# Substitutions in a minibinder against GroES

The target is the co-chaperonin GroES from Polynucleobacter necessarius subsp. necessarius.

Target sequence: MNLRPLHDRVIIKRLDQESKTASGIIIPDAAAEKPDQGEVLAVGPGKRDDGGKLNAPDVKVGDRVLFGKYAGQTVKVDSEELIVMREDDIMAVVQK

Starting binder sequence: GPRRELRRVLKHQQMYGGLQVHLAQLQRMLRAARGAPEEDRRFLRRFIRQAQEMLEILVPAIAVAERARREAVAAARRAGRDPSAPDPDQ

Folding the sequences together gives this model.
Amino acid sequence: MNLRPLHDRVIIKRLDQESKTASGIIIPDAAAEKPDQGEVLAVGPGKRDDGGKLNAPDVKVGDRVLFGKYAGQTVKVDSEELIVMREDDIMAVVQK
Amino acid sequence: GPRRELRRVLKHQQMYGGLQVHLAQLQRMLRAARGAPEEDRRFLRRFIRQAQEMLEILVPAIAVAERARREAVAAARRAGRDPSAPDPDQ
């Protein structure tokens, strides 16, 4: 991984998903409220609170996560699209 | 702070609501596809299952966010701050 996230930043690879069959059924893109899924590739060291305590993000490399459609910022690294987002933008970890 | 945690609760609730609408739409599409090829019905059922699983994940996530909000309100009150005021050092 060529990116090292700082503070409470997390690097995520969005999961690709087909939205159309050969017969033309299209899954409607529910409004911006529909979450996307991705895999956590890297996790920053955390953010210090008012007392100076370092609060590490509550996600780990390999976690599958839910986040808002427009969360974070997309970057291209070695022909892959990755997302850099803050821990706050992650809504849940998918348990398998 | 309390306002940050409230924003997170609202965001989770918005996602939950949007997923409920999305699920209902998918279920309607599946019902309308009774005569469609099995590939199409399987495709729709896969998305329905995914939406249901996301809703199941969001229920406890909302509960956690609600607890965090309540704790942030309590902490602000212990510090003599108005919980409805802008959070310090956002």
């Amino acid at each position: 991984m060529n990116l090292r996230p700082l503070h409470d930043r997390v690097i995520i690879k969005r999961l690709d998903q087909e939205s159309k069959t050969a017969s033309g059924i299209i899954i409607p893109d529910a409004a911006a409220e529909k979450p996307d899924q991705g895999e956590v590739l890297a996790v920053g060291p955390g953010k210090r609170d008012d007392g100076g305590k370092l609060n590490a993000p509550d996600v780990k490399v390999g976690d599958r996560v839910l986040f808002g459609k427009y969360a974070g910022q997309t970057v291209k690294v070695d022909s892959e699209e990755l997302i850099v987002m803050r821990e706050d933008d992650i809504m849940a970890v998918v348990q398998k | 702070g309390p306002r940050r945690e409230l924003r997170r609760v609202l965001k989770h609730q918005q996602m939950y609501g949007g997923l409920q609408v999305h699920l209902a739409q998918l279920q309607r599409m599946l019902r309308a596809a009774r005569g469609a090829p099995e590939e199409d019905r399987r495709f729709l059922r896969r998305f329905i299952r995914q939406a249901q699983e996301m809703l199941e994940i969001l229920v406890p996530a909302i509960a956690v966010a609600e607890r965090a909000r309540r704790e942030a309100v309590a902490a602000a009150r212990r510090a003599g701050r108005d919980p409805s005021a802008p959070d310090p050092d956002q």

Every structure here is computed rather than measured, so read each effect on binding as a prediction.

## Phenylalanine in place of Leu19, glutamate in place of Met54

This variant is predicted to bind far less strongly than the starting design, our initial reference. There, Leu19 in binder helix 1 rests on target Pro35, and Met54 in helix 2 lies against target Gln37 and Leu66. The mutant has no reliably modelled position on the target. A ring may crowd Pro35, or a charge may sit poorly beside Leu66, but the two effects cannot be separated. Neither substitution is kept.

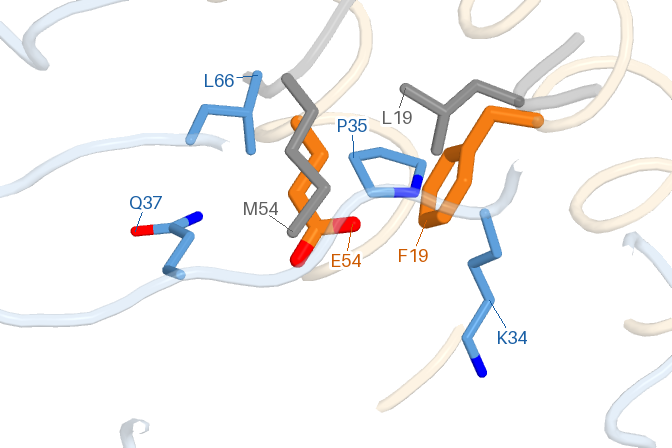
Phenylalanine for Leu19 and glutamate for Met54 near target Lys34, Pro35, Gln37 and Leu66, with old side chains gray, new ones orange and target residues blue. In every panel, a dashed line is a polar contact in that particular model; the text goes by what most predictions agree on, which may be fewer bonds.

## Serine in place of Met15, isoleucine in place of Asp40

In this mutant, the predicted interaction is greatly weakened. Met15 in binder helix 1 covers a hydrophobic patch formed by target Pro35, Phe67 and Met91, while Asp40 in helix 2 hydrogen-bonds to target Thr21 and Ser23. The new arrangement is uncertain. Serine is probably too small for the patch and isoleucine's side chain cannot hydrogen-bond, so either could be responsible. The reference stands.

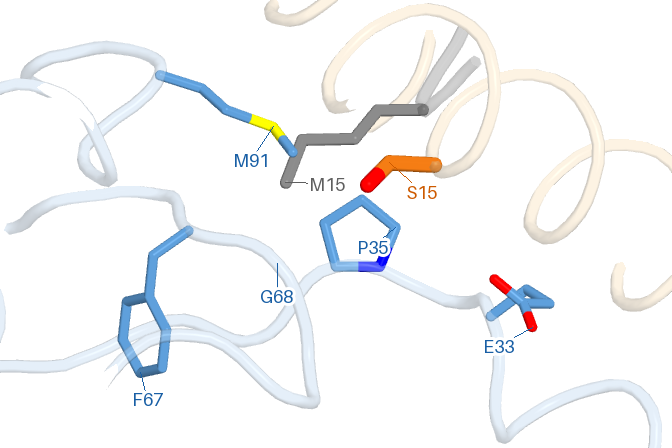
Serine for Met15, with target Pro35, Phe67 and Met91.

## Arginine in place of Phe43

The binder receives arginine at position 43 of helix 2. What follows is a large predicted impairment of binding. Phe43 lies across a target loop, touching Glu18 through Thr21 as well as Ile27. No dependable complex emerges with arginine, suggesting that a flexible, charged chain cannot replace the broad ring, even with target Glu18 nearby. Phe43 stays.

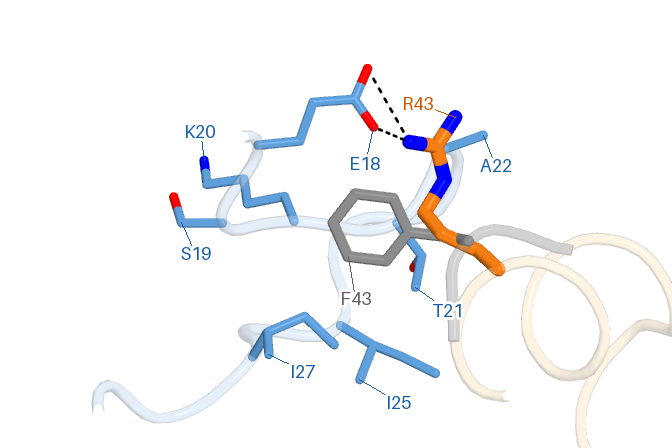
Arginine for Phe43, beside target Glu18 through Ala22, Ile25 and Ile27.

## Isoleucine in place of Phe43

For isoleucine at the same position, predicted binding is lower. Of the ring's target partners, only Thr21 remains. Binder Leu26 and Leu44 also lose their respective contacts with target Ile27 and Ile25. Hydrophobicity alone seems insufficient here, and the ring may help seat the whole loop. The mutant is dropped.

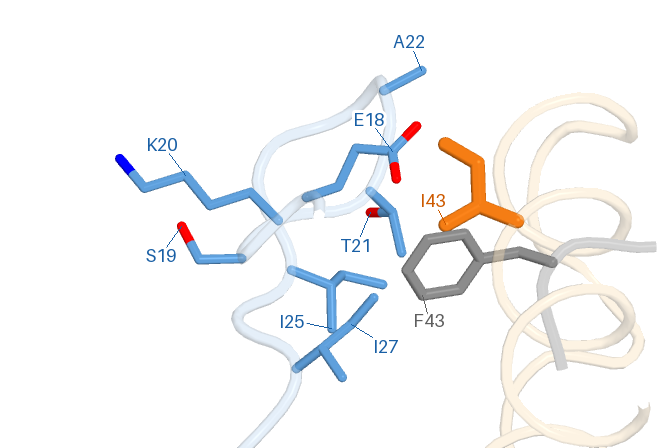
Isoleucine for Phe43, with target Thr21, Ile25, Ile27 and neighboring residues.

## Arginine in place of Gln50

The arginine variant is expected to bind less strongly. Gln50 in binder helix 2 hydrogen-bonds to target Gln17, and the mutant cannot be placed with confidence. An amide both donates and accepts hydrogen bonds, whereas the longer arginine only donates, which may disrupt that pairing. Gln50 is retained.

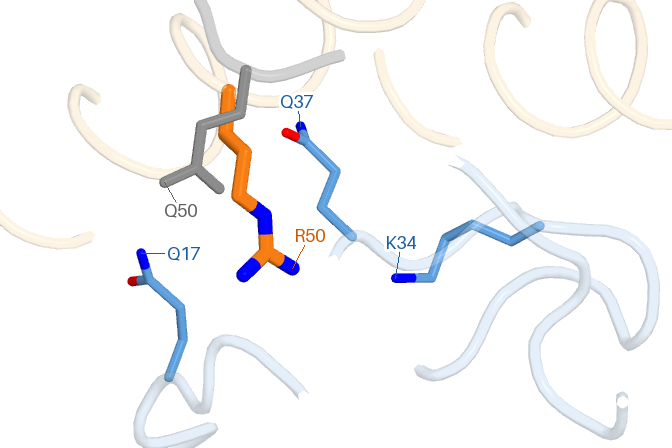
Arginine for Gln50, near target Gln17, Lys34 and Gln37.

## Tyrosine in place of Arg8, isoleucine in place of Asp40

In this double mutant, the predicted interaction is weakened. Arg8 in binder helix 1 hydrogen-bonds to the backbone of target Asp88 and Ile90, and Asp40 holds target Thr21 and Ser23. Both polar anchors change at once, and the resulting model is too uncertain to show which matters. Neither substitution is carried forward.

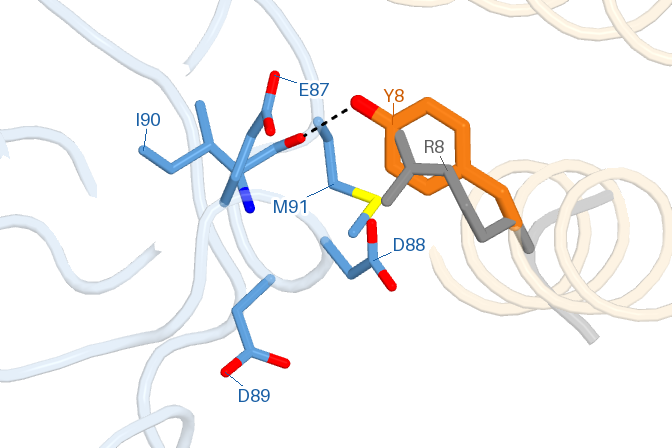
Tyrosine for Arg8, facing target Glu87 through Met91.

## Tryptophan in place of Met15, glutamine in place of Phe47

The binder takes a new side chain in each helix. What follows is a predicted enhancement of binding. Trp15 keeps methionine's contacts with target Pro35, Phe67 and Met91 and extends to Glu33, Lys34 and Gly68. Binder Arg8 also gains a hydrogen bond to the target Met91 backbone. Meanwhile, Gln47 only grazes target Glu18 and Ile27, where Phe47 pressed against Gln17 and Ile27.

The broad indole is a plausible source of the gain, but this mutant does not isolate it. Both substitutions enter the new reference.

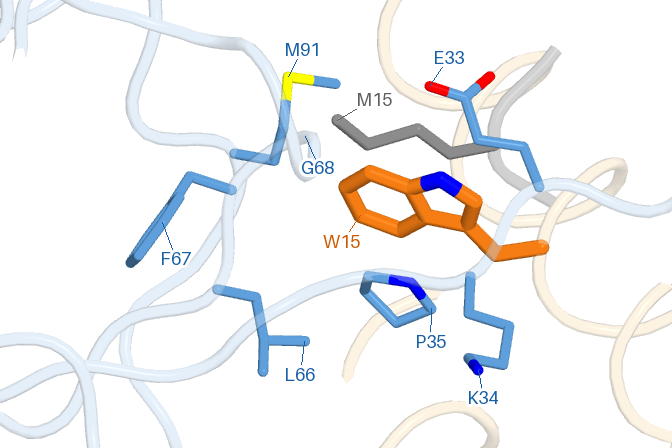
Tryptophan for Met15, among target Glu33, Lys34, Pro35, Phe67, Gly68 and Met91.

## Phenylalanine in place of His22

For phenylalanine at this helix 1 position, predicted binding is steady. His22 touches target Lys34, and phenylalanine keeps that contact while reaching Ile27. Either ring apparently serves, and the added contact brings no clear benefit. The reference keeps His22.

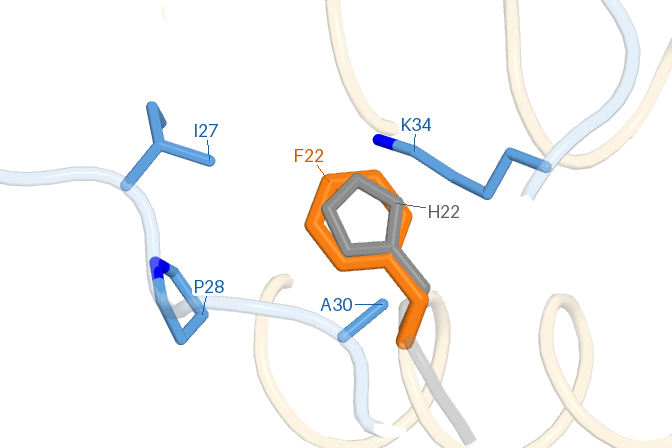
Phenylalanine for His22, near target Ile27, Pro28, Ala30 and Lys34.

## Methionine in place of Arg8

The methionine variant is predicted to bind less strongly. It still lies against target Met91, but arginine's hydrogen bonds to the backbone of target Asp88, Ile90 and Met91 disappear. Methionine has no side-chain donor for backbone carbonyls, which likely explains the loss. Arg8 stays.

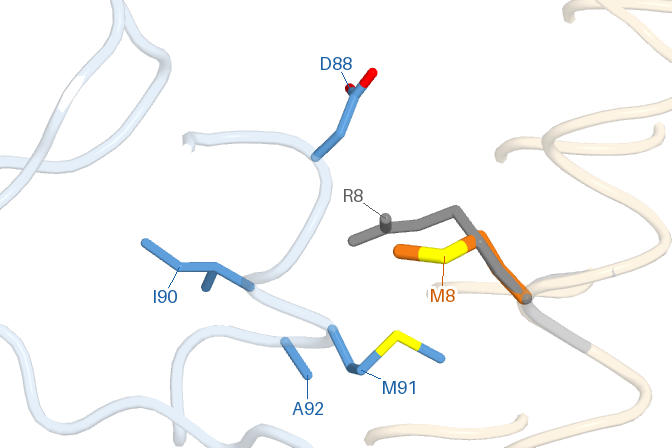
Methionine for Arg8, with target Asp88, Ile90, Met91 and Ala92.

## Isoleucine in place of Leu19, asparagine in place of Leu26

With these helix 1 substitutions, the predicted interaction is weakened. Ile19 contacts target Lys34 and Pro35, as leucine does. Asn26, however, scarcely reaches target Ile27, a partner of Leu26, and binder Leu44 loses target Ile25. Poorer hydrophobic cover of that loop is a reasonable explanation, though isoleucine's branched shape may also contribute. Both are discarded.

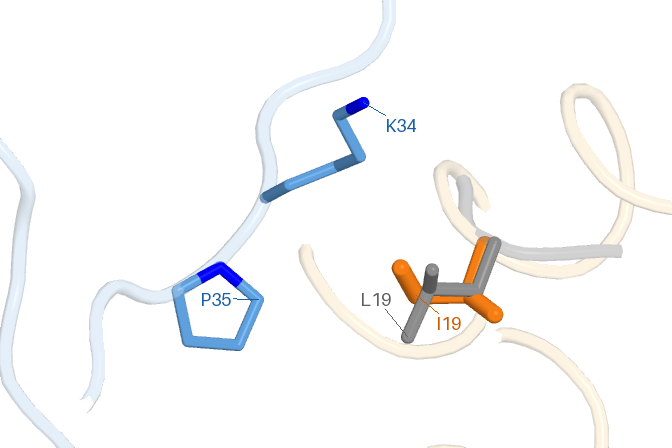
Isoleucine for Leu19, beside target Lys34 and Pro35.

## Histidine in place of Arg8

The binder now carries histidine at position 8. What follows for predicted binding is impairment. Histidine touches target Met91 but makes none of arginine's backbone hydrogen bonds, perhaps because it is too short. A new salt bridge between binder Arg7 and target Asp88 does not appear to compensate. The reference is unchanged.

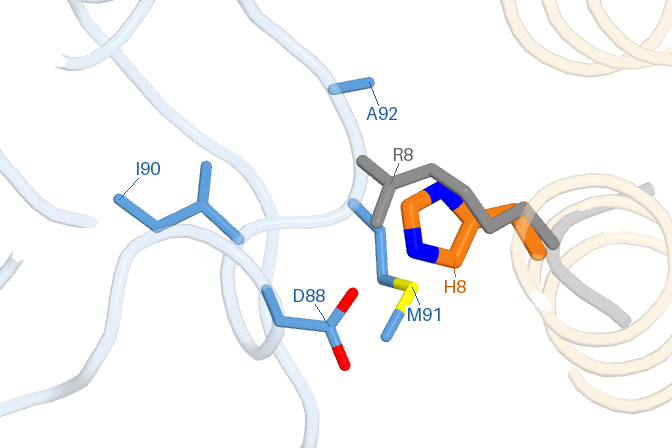
Histidine for Arg8, with target Asp88, Ile90, Met91 and Ala92.

## Isoleucine in place of Glu39

For isoleucine at this helix 2 position, predicted binding is about level. Old and new side chains alike only brush target Ala22, so their very different chemistry probably has little to act on. Binder Trp15 trades target Glu33 for Leu66 without evident net effect. Glu39 remains.

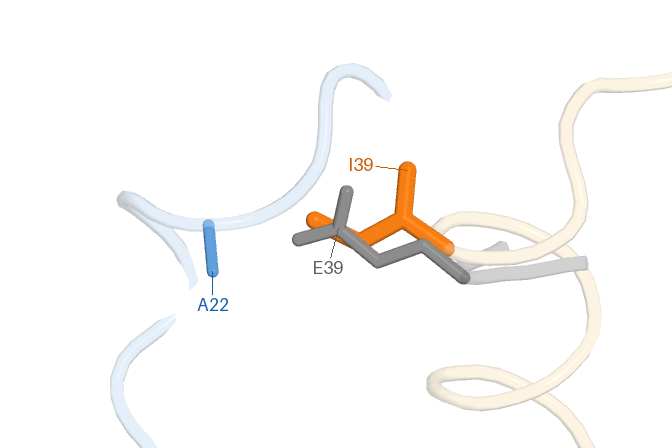
Isoleucine for Glu39, near target Ala22.

## Glutamine in place of Trp15

The glutamine variant is expected to bind far less strongly. Trp15 spans target Glu33 through Pro35, Phe67, Gly68 and Met91, and without it no trustworthy complex is obtained. A smaller, polar side chain presumably leaves the hydrophobic patch poorly covered, an interpretation that also fits the earlier Ser15 double mutant. Trp15 is kept.

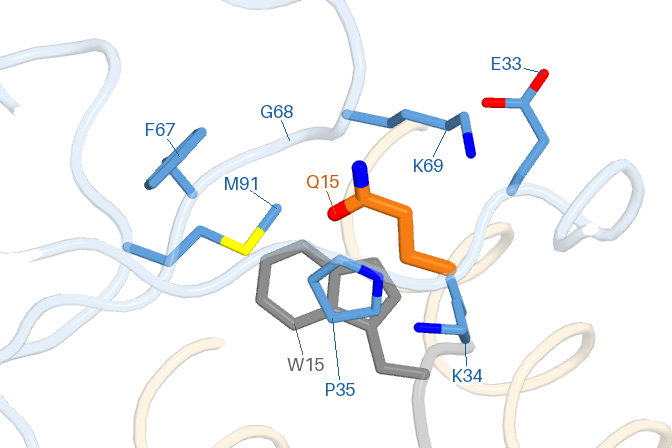
Glutamine for Trp15, among target Glu33, Lys34, Pro35, Phe67, Gly68 and Met91.

## Tyrosine in place of Arg8

With tyrosine introduced alone, the predicted interaction is preserved. Tyr8 keeps the contact with target Met91 and hydrogen-bonds to both the backbone and side chain of target Asp88, while binder Arg7 forms a salt bridge to that aspartate. Compared with methionine and histidine, tyrosine suggests that this position needs a donor with long reach.

The result also casts suspicion on Ile40 in the earlier Tyr8 double mutant, although the reference has changed since then. With no clear gain, Arg8 stays.

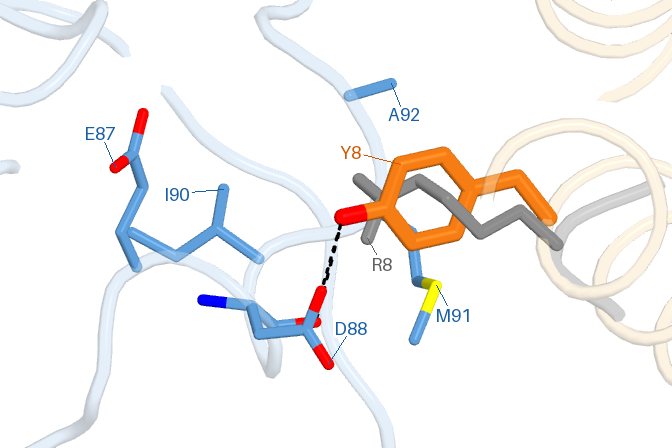
Tyrosine for Arg8, facing target Glu87, Asp88, Ile90 and Met91.

## Serine in place of Leu19

The binder has serine at position 19. What follows is an enhancement of predicted binding. Leucine rests on target Lys34 and Pro35, whereas serine only skims these and Glu33, so the contacts do not explain the gain. One possibility is that a small residue leaves more room beside binder Trp15, one helical turn away. Ser19 joins the reference.

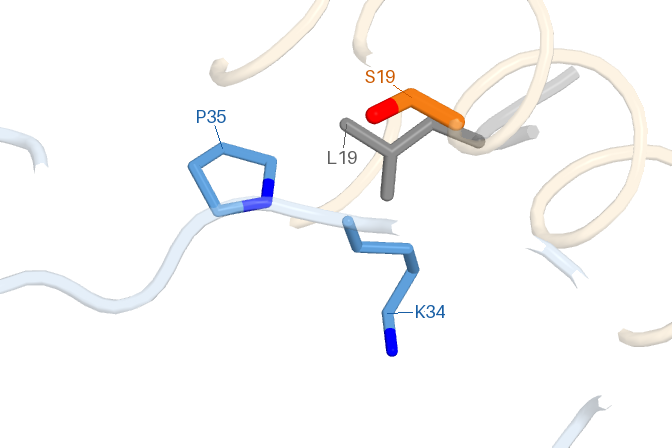
Serine for Leu19, beside target Lys34 and Pro35.

## Phenylalanine in place of Trp15

For phenylalanine at position 15, predicted binding is lower. The smaller ring keeps target Glu33, Pro35, Phe67, Gly68 and Met91 but loses Lys34. The penalty is milder than that of glutamine in the previous reference, suggesting that an aromatic surface does much of the job and the larger indole does it more fully. Trp15 remains.

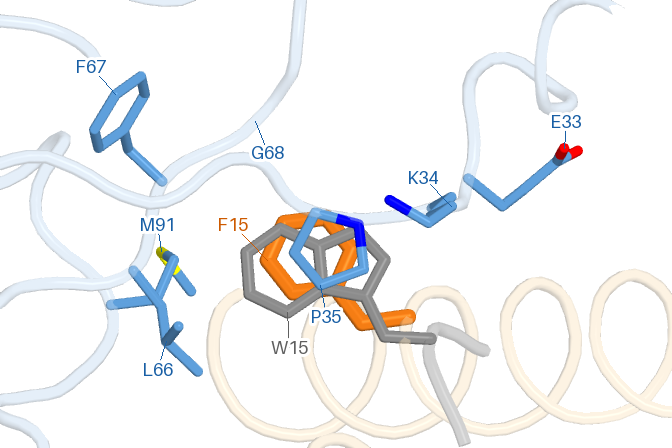
Phenylalanine for Trp15, among target Glu33, Lys34, Pro35, Phe67, Gly68 and Met91.

## Glutamate in place of Phe43

The glutamate variant is predicted to bind less strongly. In this reference, Phe43 touches target Glu18, Ile25 and Ile27, while glutamate makes only marginal contact with Ile27. Binder Lys11 also loses its salt bridge to target Glu33, and a new hydrogen bond from binder Asp40 to the target Ser23 backbone does not offset the losses. Charge repulsion from Glu18 may contribute, but the missing ring is what all the position 43 mutants share. Phe43 stays.

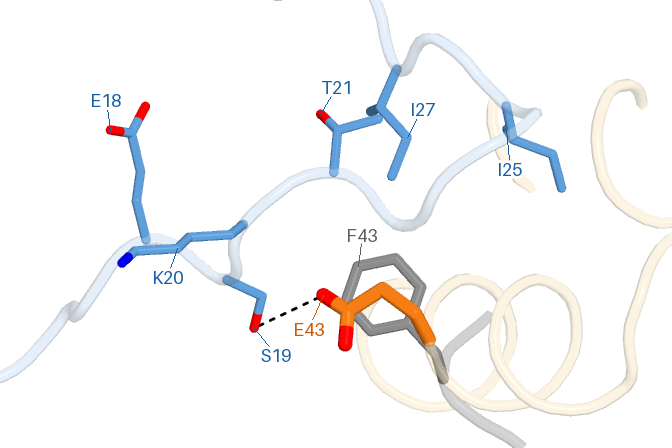
Glutamate for Phe43, with target Glu18, Ile25, Ile27 and neighboring residues.

## Leucine in place of His12

In this helix 1 mutant, the predicted interaction is strengthened. His12 touches target Met91, and leucine reaches Ala92 as well. A nonpolar side chain plausibly suits these nonpolar partners better. Nearby, binder Arg8 exchanges its hydrogen bonds to the backbone of target Asp88 and Met91 for one to that of Glu87, so the gain may not be purely local. Leu12 is carried forward.

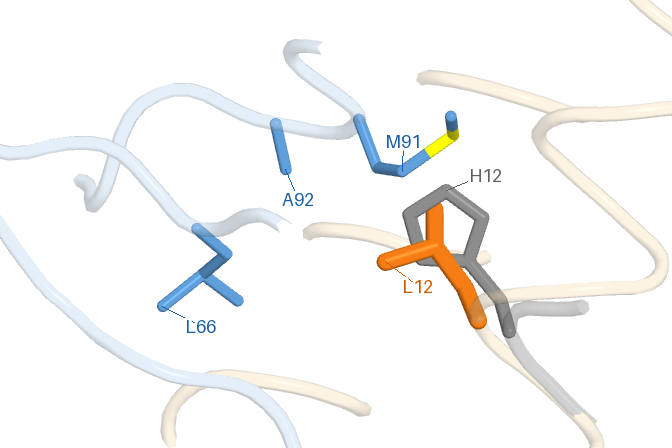
Leucine for His12, near target Leu66, Met91 and Ala92.

## The final design and what GroES favors

The best design combines Leu12, Trp15, Ser19 and Gln47. Its interface is modelled with confidence, and it is predicted to bind far more strongly than the starting design.

Final binder sequence: GPRRELRRVLKLQQWYGGSQVHLAQLQRMLRAARGAPEEDRRFLRRQIRQAQEMLEILVPAIAVAERARREAVAAARRAGRDPSAPDPDQ

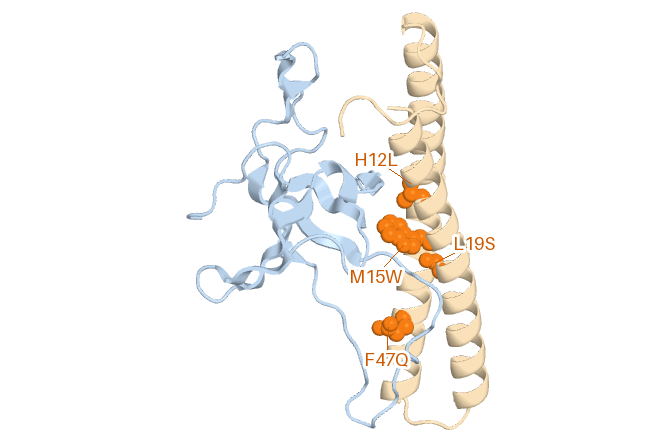
The final complex, with the target pale blue, the binder pale orange and side chains that differ from the start as orange spheres.

On binder helix 1, the predictions favor tryptophan at 15 over target Pro35, Phe67 and Met91, leucine at 12 against Met91 and Ala92, and a small serine at 19. Position 8 appears to need a long hydrogen-bond donor, arginine or tyrosine, that reaches the target backbone around Asp88.

On helix 2, they favor phenylalanine at 43 across the target loop from Glu18 to Ile27, and glutamine over arginine at 50. Keeping Asp40, Met54 and helix 1's Leu26 is prudent, though each changed only alongside another residue, as did position 47. Positions 22 and 39 tolerate the replacements tried.

The predictions argue against smaller or polar residues at 15, charged or aliphatic replacements at 43, and side chains at 8 that cannot hydrogen-bond to the target backbone.